The target was Cse60, a sporulation protein from Clostridium. Its binding site combined one face of a helix with a neighbouring strand and loop. All structures and changes in binding described here were computed, with nothing measured in the lab.

Target sequence: MQQIEMNFVIFDEDSVQKGFDEFKVLVESELEIFHDKAIITFYTDDIYITKEFSNYVIALSAAGA

Starting design, an 89-residue minibinder: MSELGKIVVNVLEQLGRVFEVRGMPDEAKKHKKKLKKTVKAFKDGDLEKAIEVIEELKENFKESFPESDIKSSAHDKLFEKLIRILKAQ

Backbone model:
Amino acid sequence: MQQIEMNFVIFDEDSVQKGFDEFKVLVESELEIFHDKAIITFYTDDIYITKEFSNYVIALSAAGA
Amino acid sequence: MSELGKIVVNVLEQLGRVFEVRGMPDEAKKHKKKLKKTVKAFKDGDLEKAIEVIEELKENFKESFPESDIKSSAHDKLFEKLIRILKAQ
């Protein structure tokens, strides 16, 4: 199980949701939305999945998407 | 360390993950070392030192990637956002 937190002070919630929607088709995963952050859980032993997710959401947030 | 400091450190760690994904271990190590200095600065309450080290992280990132790389442009904008938020404190 791999988990990542993305705080909404910095990360855009819509970009996190969009990234999750794309990654959930690749690996079993869950998204929890709180008022101040998102927590994403990937049910895999692949340590790179959260790193690729971070990079993808950062790219989405910077594009203003 | 402050709640804002924890958020900033978490985001800085995430910004450095590109070095691992792209197989750039020397750059990843340098980023991690500077991140430790940033954590110490936040724990010491030295906001000016934290901003200084974060600006060094930003410059190291820019030197590691050409401007035509879309990921480096996105990371640069996020560094600028972090610095802007900290300077507003």

The target's strand contributed I4 to N7, and its loop offered the hydrophobic V9, I10 and F11. Its helix ran from the charged K51 and E52, past the polar S54 and N55, to the nonpolar I58, A59 and A62. The binder met this surface with helices 1 and 4. Each mutant was made from, and compared with, the best design so far.

With R17F, the binder was predicted to hold the target far more firmly. On helix 1, arginine had hydrogen-bonded to the target's S54 and T50 backbone, but had also put a positive charge beside target K51. Phenylalanine lay against K51 and S54, and binder L78 gained contact with target F11. Replacing charge repulsion with nonpolar packing probably outweighed the lost hydrogen bonds. The change was kept.

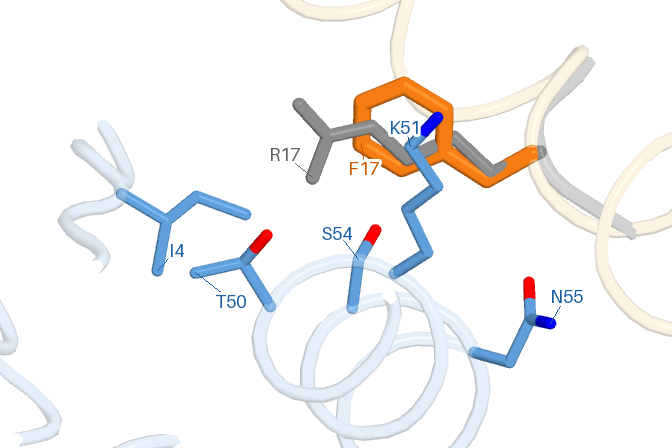
R17F near target T50, K51 and S54, with the old side chain gray, the new one orange and target residues blue. Dashes in these pictures mark polar contacts in a single prediction; the text follows the consensus of the predictions, so the two can differ.

With K81F, predicted binding weakened sharply. This helix 4 lysine had both touched target I10 and hydrogen-bonded to its backbone. Phenylalanine still touched I10, but its ring could not donate that bond, a likely cause of the drop. Binder L78 also lost target F11. K81 stayed.

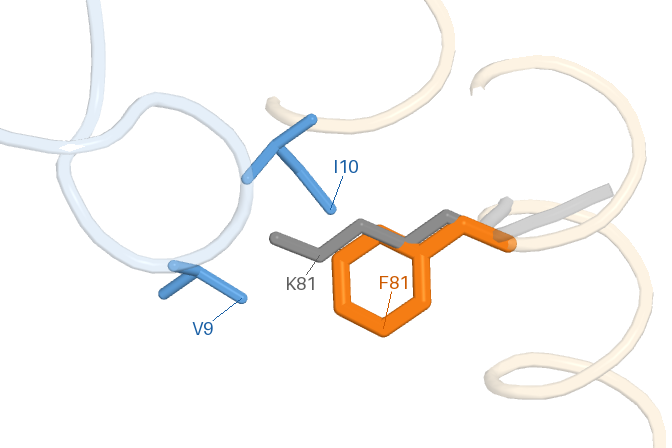
K81F beside target V9 and I10.

Following V11F and L78W, the modelled complex showed essentially unchanged binding. The new ring on helix 1 added target I58 to its contacts, while the tryptophan on helix 4 traded target F11 for S61 and a hydrogen bond to the I58 backbone. Binder H75, K81 and L82 all lost packing, perhaps offsetting the gains. Neither change was kept.

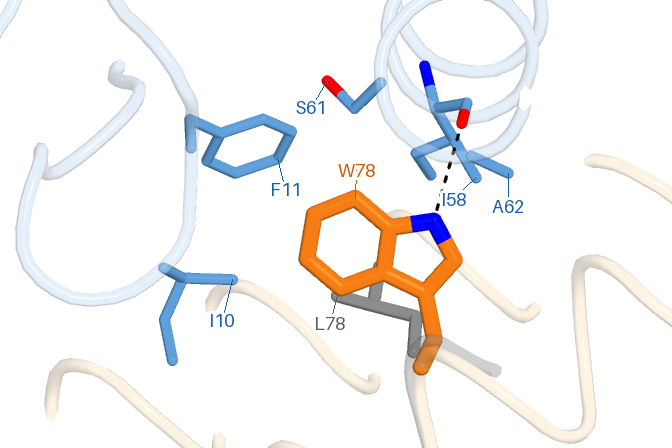
L78W among target I10, F11, I58 and S61.

If I had to sum up the prediction for V11D with A74M in a word, it would be neutral. Aspartate retained target I10 but lost F11, and methionine on helix 4 reached target A62 and A63 instead of I58. Binder L15 gained packing as L78 lost some and K81 lost its backbone bond. The interface seemed to rearrange without net benefit, and the mutant was set aside.

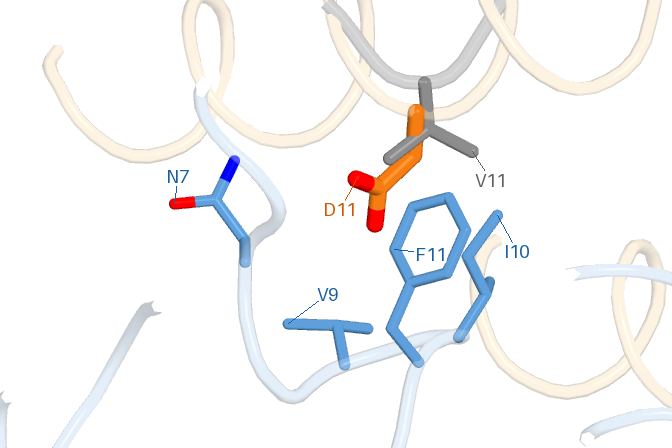
V11D near target N7, V9, I10 and F11.

With F17Y and V21R, the binder was expected to hold the target far less firmly. Tyrosine preserved the contacts with target K51 and S54. Arginine, however, gave up valine's packing against target K51 and E52, only grazing E52 and N55. That loss on helix 1 may have mattered, although the tyrosine hydroxyl could share the blame. Both changes were dropped.

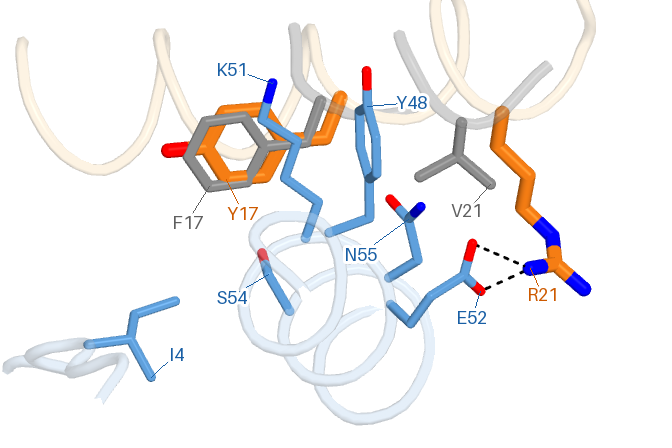
F17Y and V21R facing target K51, E52, S54 and N55.

With L15M and E20H, both on helix 1, computed binding weakened. Methionine, like the leucine before it, scarcely reached target I58. Histidine stayed against target K51 but lacked glutamate's salt bridge, a plausible cost, and binder Q14 and L78 each lost some packing. The pair was discarded.

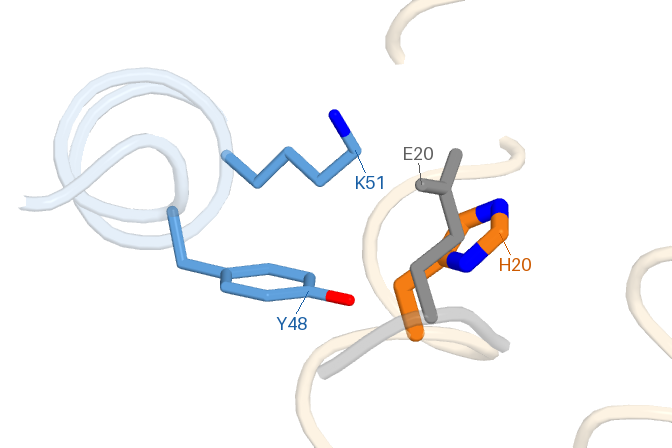
E20H beside target Y48 and K51.

Following E20M alone, the complex showed impaired binding in the prediction. Methionine still rested against target K51, and the salt bridge was the only contact lost. This cleaner comparison suggested that packing against the lysine could not substitute for pairing with its charge. E20 remained.

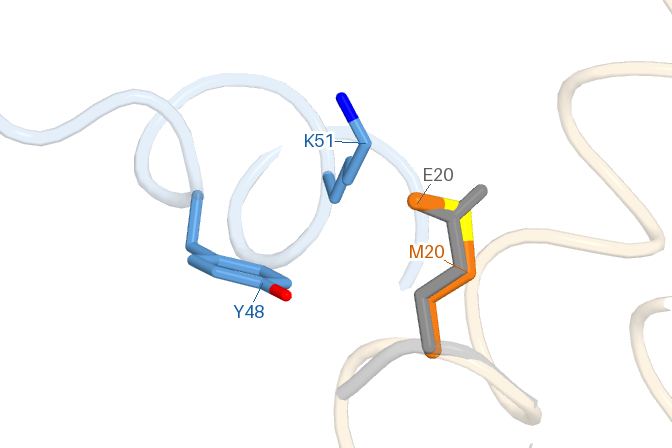
E20M beside target Y48 and K51.

In a word, the predicted effect of Q14F with I70E was neutral. On helix 1, glutamine had hydrogen-bonded to target S54 and the E5 backbone. Phenylalanine lost both bonds but added target M6 to its packing against I4, F11 and S54, possibly in compensation. Position 70, on helix 4, made no lasting target contact with either side chain. Neither change went forward.

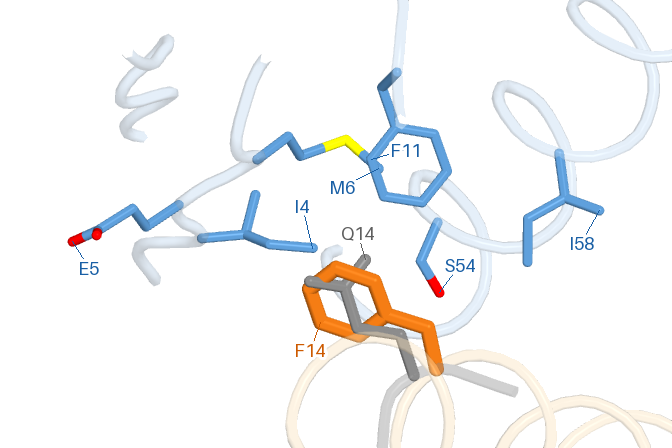
Q14F among target I4, E5, M6, F11 and S54.

With V18L and K71V, the modelled binder held the target more firmly. On helix 1, the longer leucine settled against target N55, which V18 had only brushed. On helix 4, V71 lightly touched N55, where lysine had made no stable contact, and H75 also gained packing there. A closer fit around N55 probably helped, though neither change was tested alone. Both joined R17F in the best design so far.

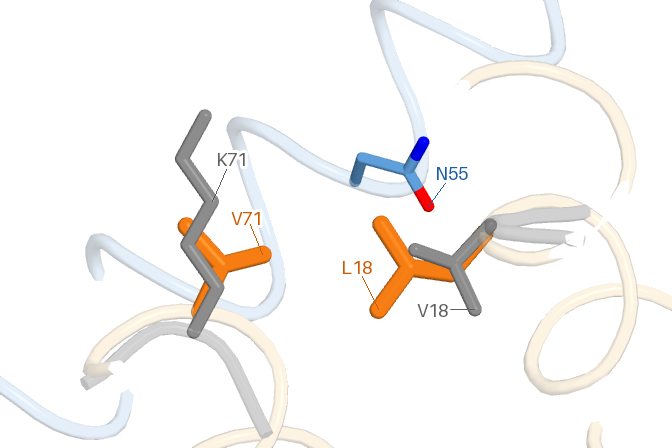
V18L and K71V around target N55.

With I7V and E20D, predicted binding weakened. Each change removed one carbon from a helix 1 side chain, yet valine still met target N7 and aspartate still formed the salt bridge with target K51. The contacts therefore did not explain the decline. The longer residues stayed.

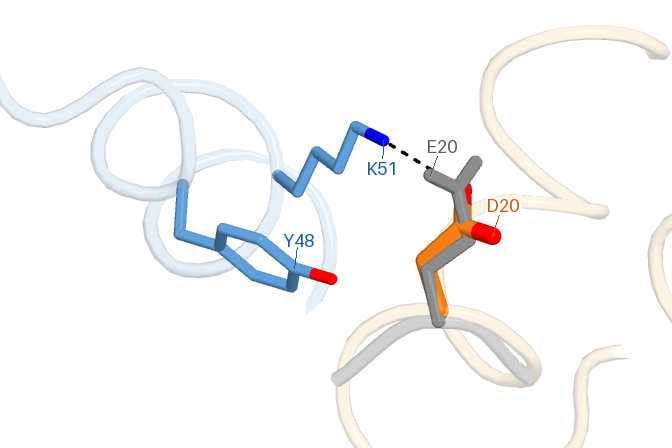
E20D beside target Y48 and K51.

Following V71L and A74N on helix 4, the complex showed severely impaired computed binding. Position 71 shifted its glancing contact from target N55 to A59. Asparagine met target A59 and A62 but lost alanine's contact with I58. A polar amide may have suited this nonpolar patch poorly, though the leucine could also have contributed. The mutant was dropped.

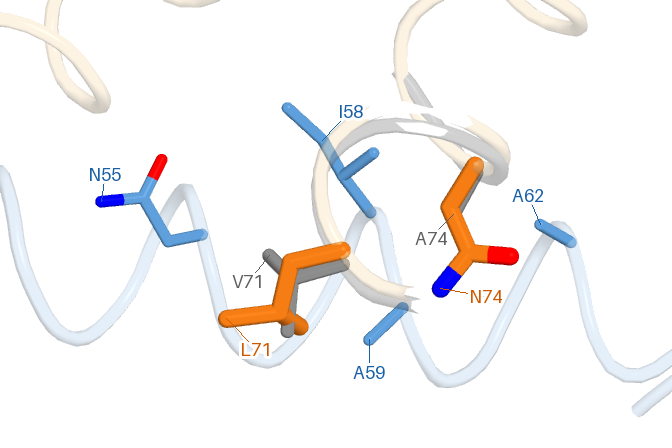
V71L and A74N near target N55, I58, A59 and A62.

My one-word summary of the prediction for I85Y would be neutral. On helix 4, isoleucine had only skimmed target V9 and I10, whereas tyrosine packed against both. Binder N10 gained hydrogen bonds to the target's strand, while binder I7 lost target N7. Added contacts need not make a better design, and I85 was retained.

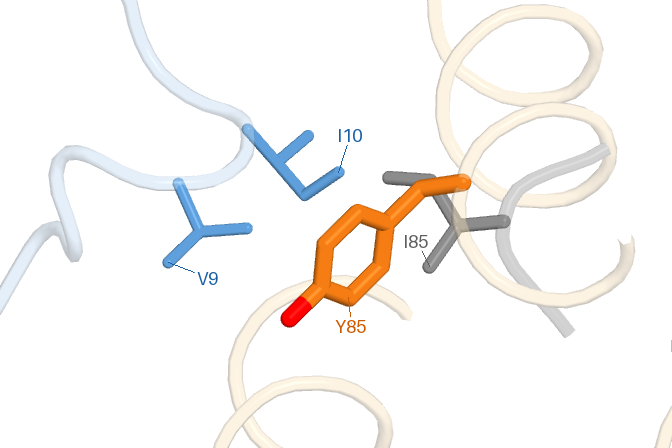
I85Y beside target V9 and I10.

With L18A and K81F, the binder was predicted to grip the target far less firmly. Alanine hardly reached target N55, phenylalanine again lacked the bond to the target's I10 backbone, and binder L78 lost target I10 and F11. Since K81F had been very damaging alone, the cost of L18A remained uncertain. Neither was kept.

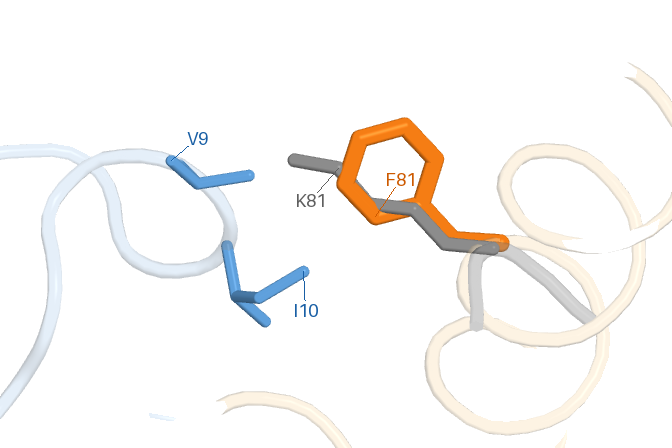
K81F next to target V9 and I10.

With V11A and L82I, modelled binding improved. Alanine maintained valine's contacts with target I10 and F11, and isoleucine on helix 4 maintained leucine's with I10. The new contacts came from binder I7, which now reached target V9 and I10. Together the changes may have let the target's loop sit more snugly, and both were carried forward.

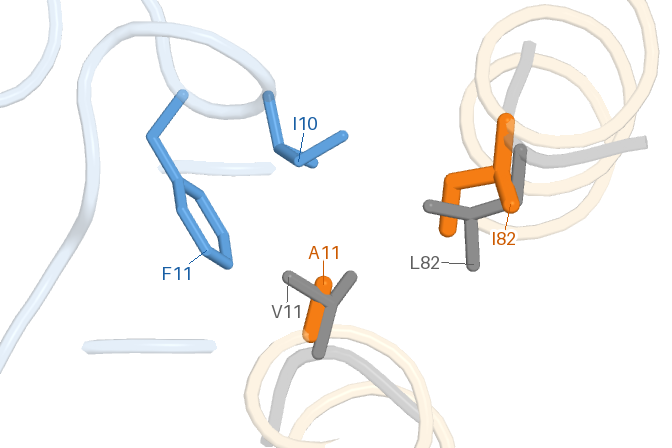
V11A and L82I against target I10 and F11.

Following I82T, the complex showed about the same predicted binding. The smaller, more polar threonine only brushed target I10, and binder I7 lost that residue too. Evidently neither close contact was essential, a reason for caution in explaining the previous gain. I82 stayed.

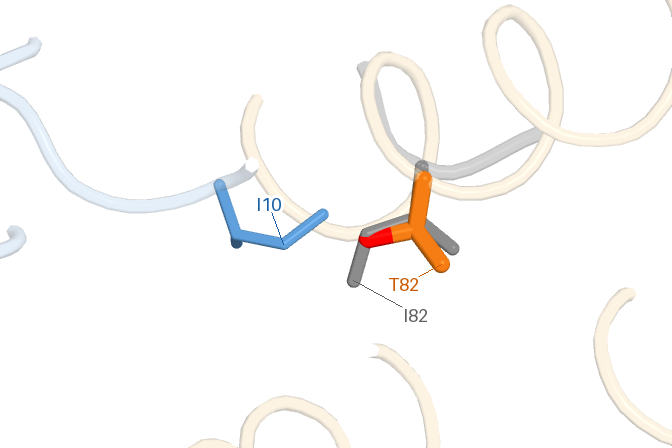
I82T beside target I10.

Summed up in a word, the computed effect of H75Y was neutral. On helix 4, tyrosine preserved histidine's hydrogen bond to target N55 and its contact with I58, which may explain the tolerance. Packing against N55 was lost, and other contacts shifted in both directions. The change was not adopted.

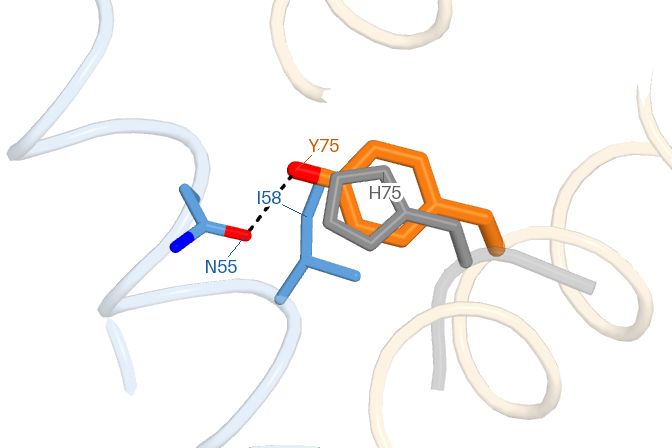
H75Y beside target N55 and I58.

With I7V and Q14S, the binder was expected to hold the target less firmly. Valine kept target N7 and V9 but lost I10. Serine lost glutamine's hydrogen bonds and only grazed target F11, S54 and N55. Unlike phenylalanine earlier, it offered no packing in exchange, a plausible explanation, although I7V had now appeared in two poorer mutants. Both changes were rejected.

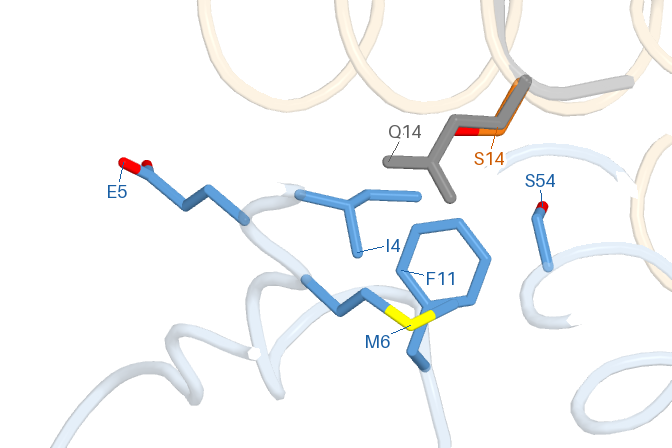
Q14S among target I4, E5, F11 and S54.

The best design overall carried V11A, R17F, V18L, K71V and L82I. It was predicted to bind far better than the start, with a confidently modelled interface.

Final sequence: MSELGKIVVNALEQLGFLFEVRGMPDEAKKHKKKLKKTVKAFKDGDLEKAIEVIEELKENFKESFPESDIVSSAHDKLFEKIIRILKAQ

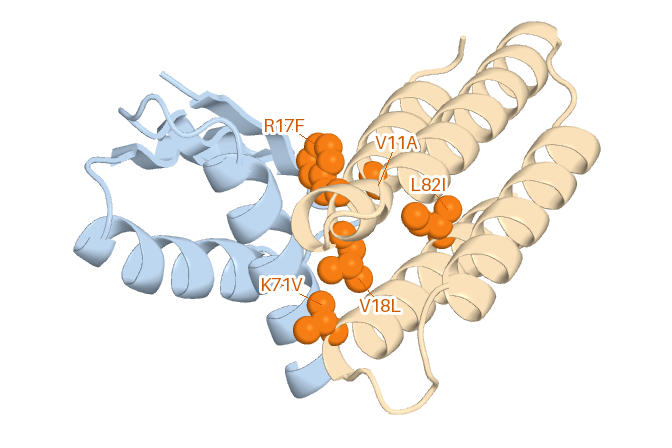
The final complex, with the target pale blue, the binder pale orange and side chains that differ from the start as orange spheres.

Along the target's helix, the predictions favored surrounding K51 with the binder's nonpolar F17 and V21 and a salt bridge from E20. They favored binder L18 and V71 together near target N55, a hydrogen-bonding ring at binder position 75, and the nonpolar A74 and L78 against target I58. At the target's loop, they favored a small A11 among the binder's hydrophobic I7, L78 and I82, with K81 bonding to the backbone. Binder position 14 appeared to need enough reach to span the target's strand and helix.

The clearest things to avoid, each isolated by a single change, were arginine at binder position 17, loss of the salt bridge at 20, and a ring in place of K81. With less certainty, paired changes also argued against arginine at 21, asparagine at 74, and shorter side chains at 7, 14 or 20. Extra aromatic bulk against the target's loop brought no predicted gain.